# Nanobody substitutions against a bacterial SnoaL-like domain-containing protein

Target, a SnoaL-like domain-containing protein: MALTEQKFKTWLSAYGRAWEARDGTAFAKLFADNALYYWTPFAEPKKGPAEIAAAFLAASNGQREIDFGARVLYVQAQLGAAHWSCAFTRARTGRRVHLDGVLVVQFDDGGKALSLREWWHTDER

Starting nanobody (both chains are numbered sequentially): QVQLQESGGGLVQAGGSLRLSCAVSGIIFSESHFYWYRQAPGKQRELVAIIFKGGDALYADSAKGRFTISRDNTKNTVYLQMDNLKPEDTAVYYCNAYDDEDEYWGQGTQVTVSS

In silico complex, binder last:
């Protein structure tokens, strides 16, 4: 089944809610069993839902007051691209962090991410 | 002071079973997620399983169907039941957890599976 903008918005909403709740179980469910998550272009991808959830929890454990937003840029076939932002407070320092980035997702027929690539910049005050 | 203490490792024949334990102190156990990792000589450390604070679990492909992670919030202990062990499961197994941004590891317990 081809991806639609509404299906991609639904997936992005679930992605954001999982991050805002720091919910590793919900986050893992977004990915296919054989998913590849390219957290950064500089490292090997995380492979499969367990590694993805571990990386997600490692990153989010120290985040508070998380506010995610996304806007769909492109949808064609099974591929979606979005501009996203996330703001959060670091628990250790109290500093506010703003992330601004782009992600590209390739989906399977069941609406799970097979491939997720992201590029982002950080501003921390 | 956060402490993770693994136990239960040893030598076992292929096809056998072992149960690892990780005793945890110094963090709020019921609010924490716990991880088992393993590292074979000359290899990178790899994730084996996660148990979430709510009790759900996820497994790496190498562990799926053979290993079971569990937790006992009354004993502040995490378990890894390892069944149908294979020589390639030979590694030091580590318990891991976070307290906010701070990452903690146990000292590890050796598991050796002979053919």
């Amino acid at each position: 089944m081809a991806l639609t903008e509404q299906k991609f918005k639904t997936w992005l909403s679930a992605y954001g809610r999982a991050w805002e709740a720091r919910d590793g179980t919900a986050f893992a469910k977004l990915f296919a069993d054989n998913a590849l998550y390219y957290w950064t272009p500089f490292a090997e991808p995380k492979k499969g839902p367990a590694e993805i959830a571990a990386a997600f929890l490692a990153a989010s454990n120290g985040q508070r007051e998380i506010d995610f937003g996304a806007r769909v840029l492109y949808v064609q076939a099974q591929l979606g691209a979005a501009h996203w932002s996330c703001a959060f407070t670091r628990a250790r320092t109290g500093r506010r962090v703003h992330l601004d980035g782009v992600l590209v997702v390739q989906f399977d027929d069941g609406g799970k991410a097979l491939s997720l690539r992201e590029w982002w910049h950080t501003d921390e005050r | 002071q956060v402490q993770l203490q693994e136990s239960g490792g040893g030598l076992v024949q292929a096809g056998g079973s072992l149960r690892l334990s990780c005793a945890v102190s110094g963090i709020i156990f019921s609010e924490s997620h716990f991880y088992w990792y393993r590292q074979a000589p000359g290899k990178q450390r790899e994730l084996v399983a996660i148990i979430f604070k709510g009790g759900d679990a996820l497994y790496a492909d190498s562990a799926k169907g053979r290993f079971t992670i569990s937790r006992d919030n009354t004993k502040n202990t995490v378990y890894l039941q390892m069944d149908n062990l294979k020589p390639e499961d030979t590694a030091v197994y580590y318990c891991n957890a976070y307290d906010d941004e701070d990452e903690y590891w146990g000292q590890g317990t050796q598991v050796t599976v002979s053919s």

All structures and binding effects here come from computation rather than measurement.

## Design 1: Asp56→Thr + Asp100→Lys

In the starting nanobody, Asp56 of CDR2 rests against target Thr25, and Asp100 of CDR3 forms a salt bridge with target Arg64. With both replaced, predicted binding is essentially unchanged, so the starting sequence remains the parent.

Thr56 only grazes Thr25, while Lys100 brushes the target's Asn61, Gly62 and Arg64. The salt bridge may be dispensable, although the two substitutions could also offset each other.

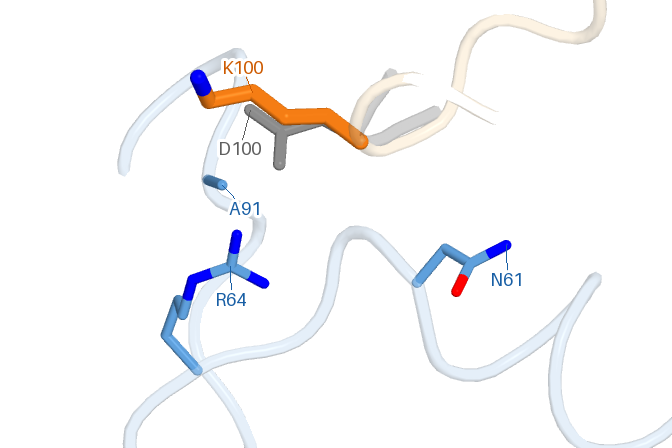
Asp100→Lys near target Asn61, Arg64 and Ala91, with the old side chain gray, the new one orange and target residues blue. Dashes in these pictures mark polar contacts in a single prediction; a bond that most other predictions lack is treated as absent in the text.

## Design 2: Asp102→Glu

Asp102, in CDR3, makes a salt bridge with target Arg92. Lengthening it has a strongly negative predicted effect.

No reliable binding pose emerges. Glutamate keeps the charge and adds just one methylene, which suggests that side-chain length matters here.

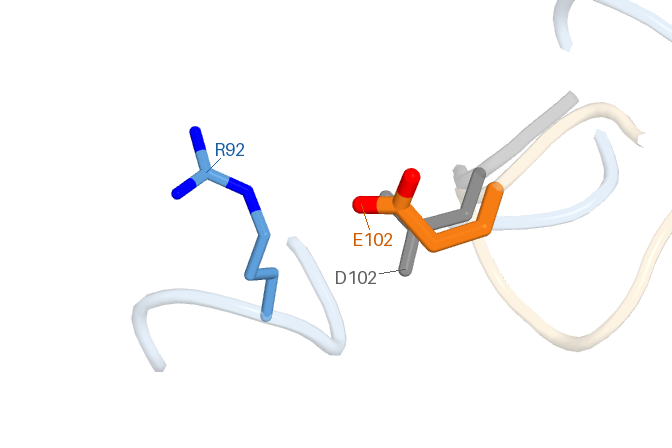
Asp102→Glu beside target Arg92.

## Design 3: His33→Asn

His33 of CDR1 lies against target Leu57. Predicted binding is improved by the substitution, and this design becomes the parent.

Asn33 makes only glancing contact with Leu57, so added packing does not explain the gain. Perhaps the smaller side chain leaves its neighbors more room to settle.

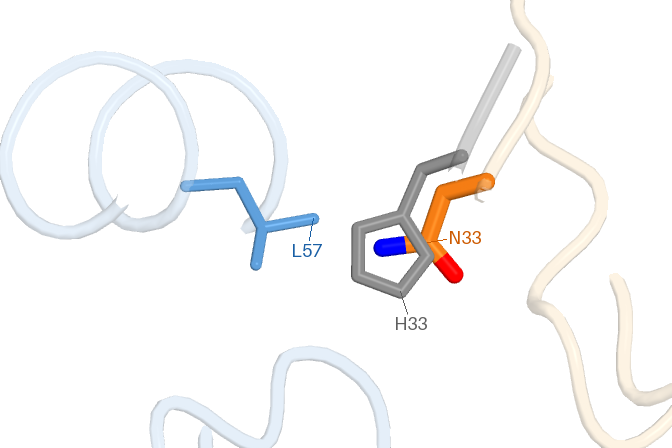
His33→Asn next to target Leu57.

## Design 4: Asp56→Phe + Tyr59→Phe

Both positions are in CDR2, where Asp56 contacts target Thr25 and Tyr59 just reaches target Ala50. Predicted binding stays about the same, and neither substitution is kept.

The new rings make much the same contacts as the old residues. Position 56 apparently has room for bulk, and the Tyr59 hydroxyl seems to contribute little.

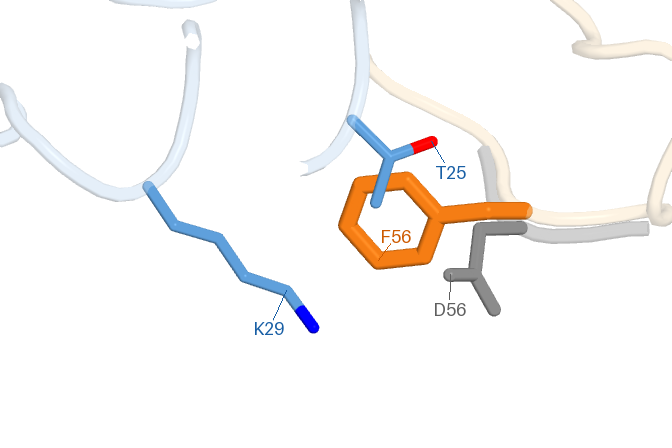
Asp56→Phe with target Thr25 and Lys29.

## Design 5: Ile50→Met + Tyr59→Arg

Ile50 of CDR2 sits on Ala50 and Ala54 of a target helix, with Tyr59 at the fringe of that same alanine 50. Together, the substitutions sharply reduce predicted binding.

The complex cannot be modelled with confidence. Flexible methionine may fit the alanines less well than branched isoleucine, but the new arginine could equally be responsible.

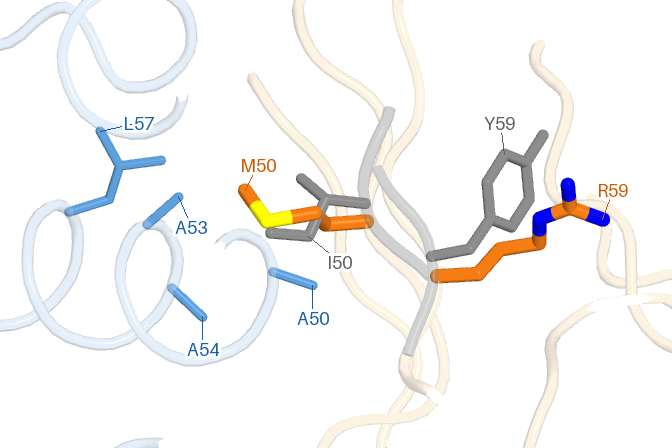
Ile50→Met + Tyr59→Arg with target Ala50, Ala53, Ala54 and Leu57.

## Design 6: Leu58→Phe

Leu58, another CDR2 residue, nestles against target Ala50. The predicted effect of an aromatic ring here is strongly negative.

There is no dependable pose to inspect. Alanine's short side chain lets a partner approach the helix closely, and the larger, rigid ring plausibly cannot fit as leucine does.

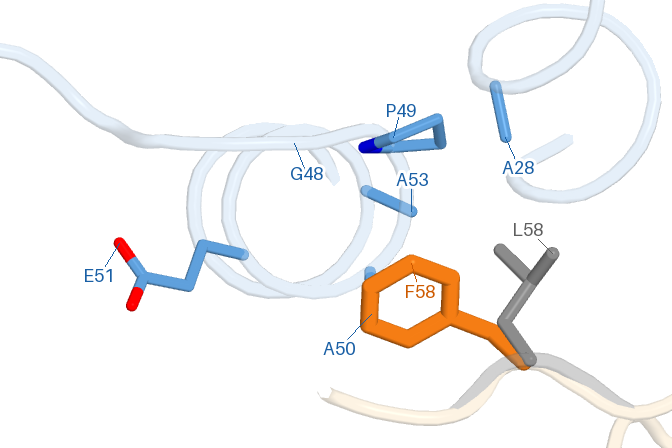
Leu58→Phe overlaid on the parent's pose, with target Pro49, Ala50, Glu51 and Ala53.

## Design 7: Phe52→Tyr + Leu58→Val

Phe52 of CDR2 spans the target's Gly24, Thr25 and Leu57, while Leu58 covers target Ala50. Predicted binding is greatly reduced.

The placement of the nanobody becomes uncertain. An added hydroxyl might be hard to bury, and valine might be too short, but this pair cannot separate the two explanations.

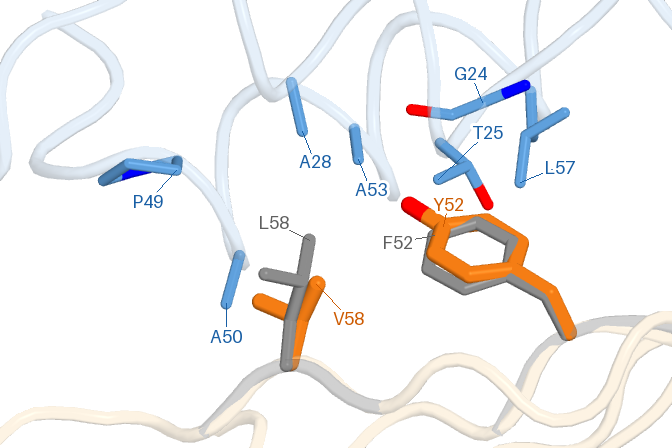
Phe52→Tyr + Leu58→Val overlaid on the parent's pose, with target Gly24, Thr25, Ala50 and Leu57.

## Design 8: Phe52→Tyr + Leu58→Phe

The same two residues change, Phe52 over target Gly24, Thr25 and Leu57, and Leu58 over target Ala50. This combination also has a large negative predicted effect.

Again no convincing pose forms. Since Leu58→Phe does that alone, all we learn about Tyr52 is that it offers no rescue.

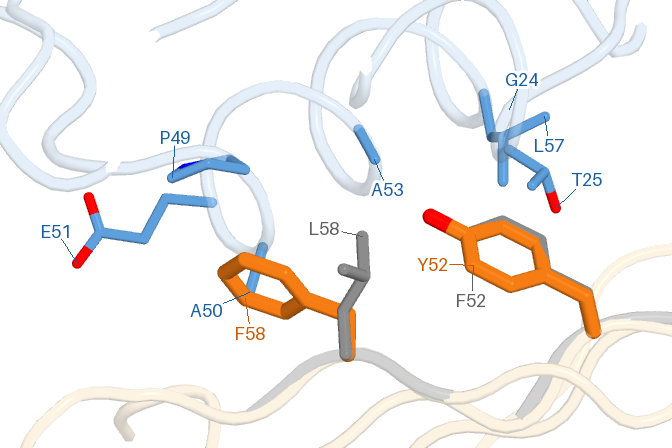
Phe52→Tyr + Leu58→Phe overlaid on the parent's pose, with target Gly24, Thr25, Ala50 and Leu57.

## Design 9: Asp56→Asn

Asp56, which leans on target Thr25, becomes its neutral amide. The predicted effect is positive, so Asn56 joins Asn33 in the parent.

Asn56 touches Thr25 only lightly, and the contacts give no clear reason for the gain. Losing a charge while keeping shape and polarity may help. Threonine and phenylalanine also remove the charge and bring no gain, although each comes with a second substitution.

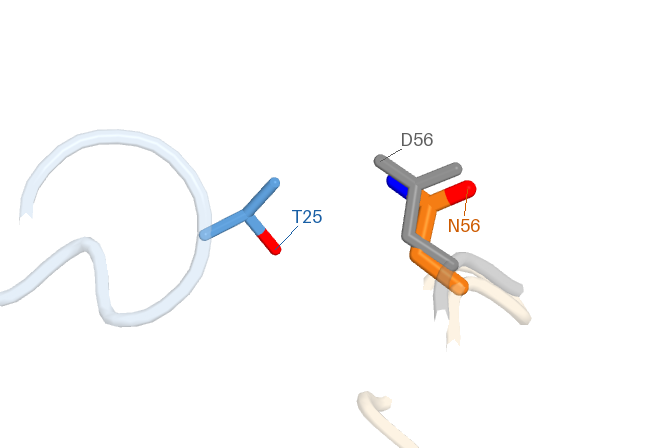
Asp56→Asn beside target Thr25.

## Design 10: Leu58→Val

This time Leu58, the partner of target Ala50, is shortened on its own. Predicted binding is much reduced.

Val58 still contacts Ala50, and the nanobody even gains packing from Asn33 to target Leu57 and from Phe52 to target Ala53. The contacts therefore do not account for the loss. With larger and smaller hydrophobic residues both disfavored, leucine's particular shape probably matters. Valine alone could also explain Design 7.

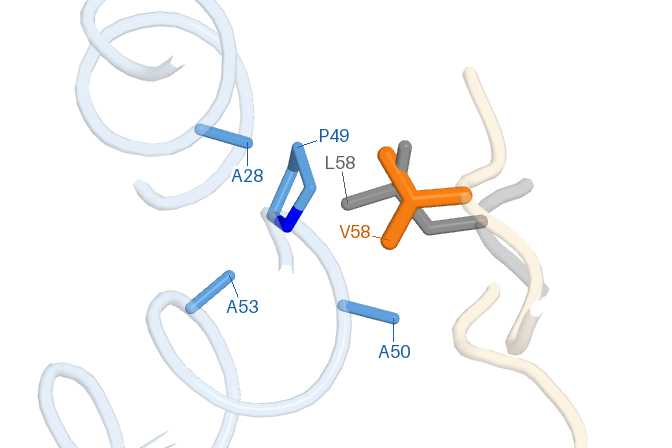
Leu58→Val with target Ala28, Pro49, Ala50 and Ala53.

## Design 11: Ile50→Phe

In the current parent, Ile50 lies across target Ala50, Ala53 and Ala54. Phenylalanine has a strongly negative predicted effect.

No trustworthy pose results. The three alanines form a shallow surface that likely suits isoleucine's compact, branched shape, a reading that also fits the earlier design containing methionine.

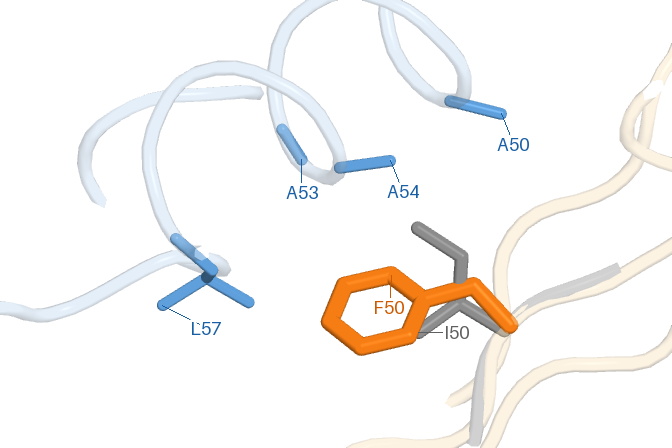
Ile50→Phe overlaid on the parent's pose, with target Ala50, Ala53, Ala54 and Leu57.

## Design 12: Phe52→Tyr + Tyr98→Phe

One ring gains a hydroxyl and another loses one. Phe52 contacts target Gly24, Thr25 and Leu57, and Tyr98 of CDR3 contacts target Ala58 and Asn61. The result is a large reduction in predicted binding.

The pose is once more unresolved. Every design containing Tyr52 fares poorly, which casts suspicion on it, but it never appears alone and the Tyr98 hydroxyl may matter too.

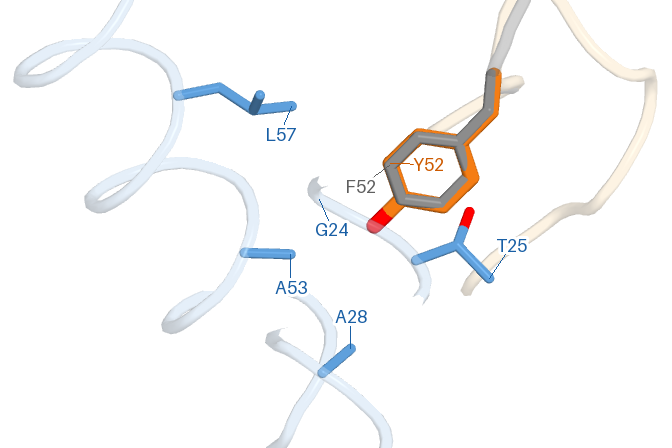
Phe52→Tyr overlaid on the parent's pose, with target Gly24, Thr25, Ala53 and Leu57.

## Design 13: Asp102→Gln

Here Asp102, the salt-bridge partner of target Arg92, becomes longer and neutral. The predicted effect is strongly negative.

Gln102 holds no stable contact with the target. Its neighbor Glu101 loses both its packing on Arg92 and its hydrogen bond to that residue's backbone, and gains a salt bridge with target Arg90. Because glutamate is also disfavored, aspartate's short reach may help position this part of CDR3.

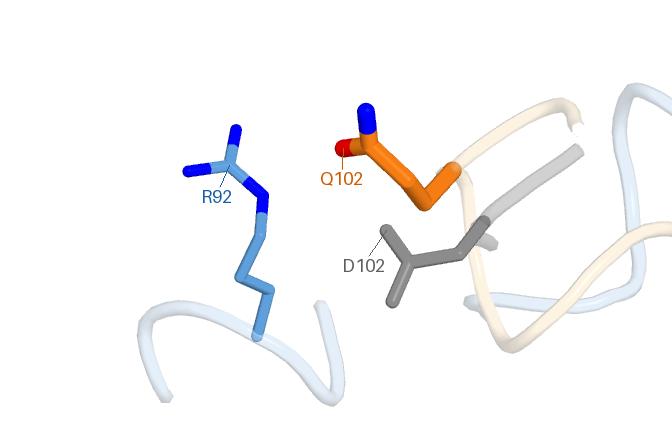
Asp102→Gln near target Arg92.

## Design 14: Tyr35→Leu + Gly54→Asp

Tyr35 of CDR1 rests on target Ala54, whereas Gly54 of CDR2 has no consistent target contact. Predicted binding is improved, and both substitutions enter the parent.

Leu35 keeps the contact with Ala54. Asp54 hydrogen-bonds to target Thr25, despite sitting near the like charge of target Asp23. Three further contacts appear: Asn33 with target Leu57, framework Leu47 with target Ala54, and Phe52 with target Ala53. Meanwhile, Glu101 gives up its packing on target Gly62 and Arg92 and its hydrogen bond to the Arg92 backbone.

The smaller leucine may let the helix seat more snugly, and the new hydrogen bond may anchor CDR2, but neither substitution can be credited separately.

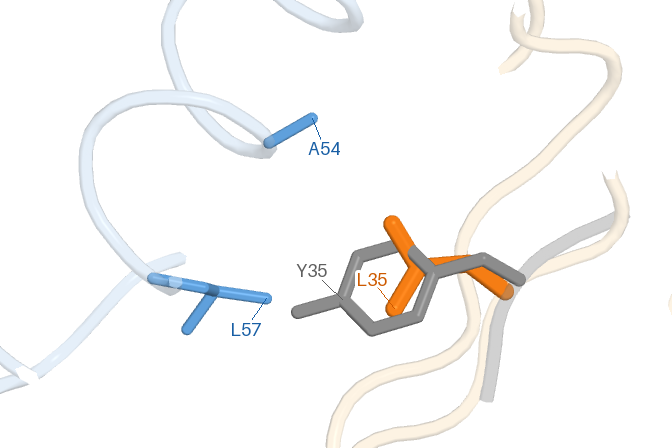
Tyr35→Leu with target Ala54 and Leu57.

## Design 15: Phe52→Asn + Tyr59→His

Phe52 now covers target Gly24, Thr25, Ala53 and Leu57, while Tyr59 still skims target Ala50. Replacing both greatly reduces predicted binding.

Asn52 hydrogen-bonds to Thr25 but loses the ring's broad packing, and His59 stays marginal. The lost nonpolar contact is the likelier cause, though the pairing leaves that unproven.

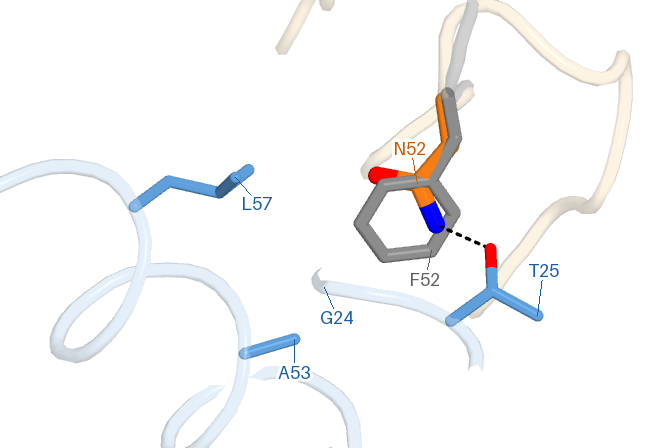
Phe52→Asn with target Gly24, Thr25, Ala53 and Leu57.

## Design 16: Leu58→Asp

Leu58, still against target Ala50, is exchanged for a charged residue. Predicted binding is heavily reduced, and the substitution is dropped.

Asp58 touches Ala50, but the pose moves. The nanobody's Ile50 loses target Ala53 and Ala54, and Asp100 loses a backbone-to-backbone hydrogen bond with target Gly62. A carboxylate is a poor partner for a methyl group, and leucine's fit may help hold the wider interface in place.

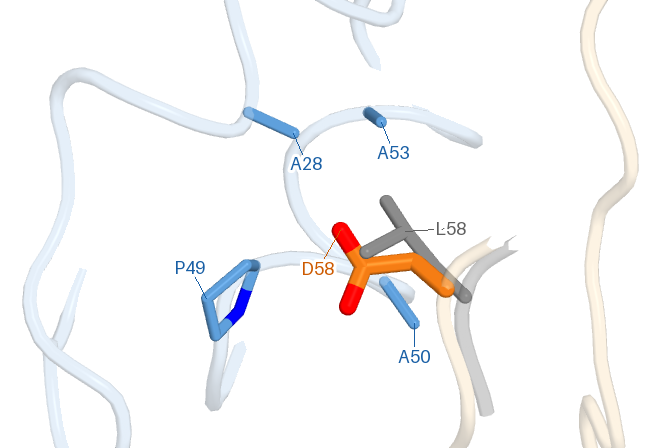
Leu58→Asp with target Ala28, Pro49, Ala50 and Ala53.

## What this target wants from a binder

The best design is Design 14, carrying His33→Asn + Tyr35→Leu + Gly54→Asp + Asp56→Asn. Its predicted binding is greatly improved over the start, and its interface is modelled with confidence.

Final sequence: QVQLQESGGGLVQAGGSLRLSCAVSGIIFSESNFLWYRQAPGKQRELVAIIFKDGNALYADSAKGRFTISRDNTKNTVYLQMDNLKPEDTAVYYCNAYDDEDEYWGQGTQVTVSS

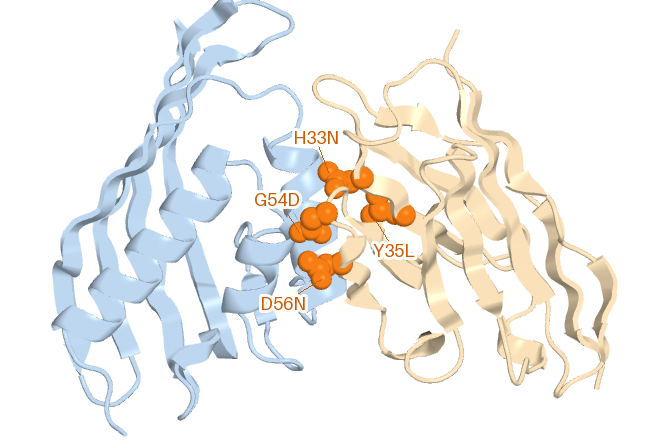
The final complex, with the target pale blue, the nanobody pale orange and side chains that differ from the start as orange spheres.

The predictions favor a closely fitted hydrophobic surface against the target's alanine-rich helix, from Ala50 to Ala58. The nanobody supplies it through Leu35, Leu47, Ile50, Phe52, Leu58 and Tyr98. The clearest preferences are for leucine at 58 and isoleucine at 50. Phenylalanine at 52 also looks important, though that evidence comes only from paired substitutions.

Around this core, small polar residues are favored: Asn33 by target Leu57, and Asn56 and Asp54 by target Thr25. Support for Asp54 is shared with Leu35.

CDR3 offers acidic side chains to the target's arginine-bearing loops. In the final model, Asp100 pairs with Arg22 and Glu101 with Arg64, reinforced by backbone hydrogen bonds to Arg22, Asn61 and Gly62. Asp102 no longer shows a target contact, yet both replacements in earlier parents are strongly disfavored, so aspartate remains the safer choice.

The predictions argue against aromatic bulk at nanobody positions 50 and 58, shortening or charging 58, and lengthening 102. They also suggest caution with polar groups at 52.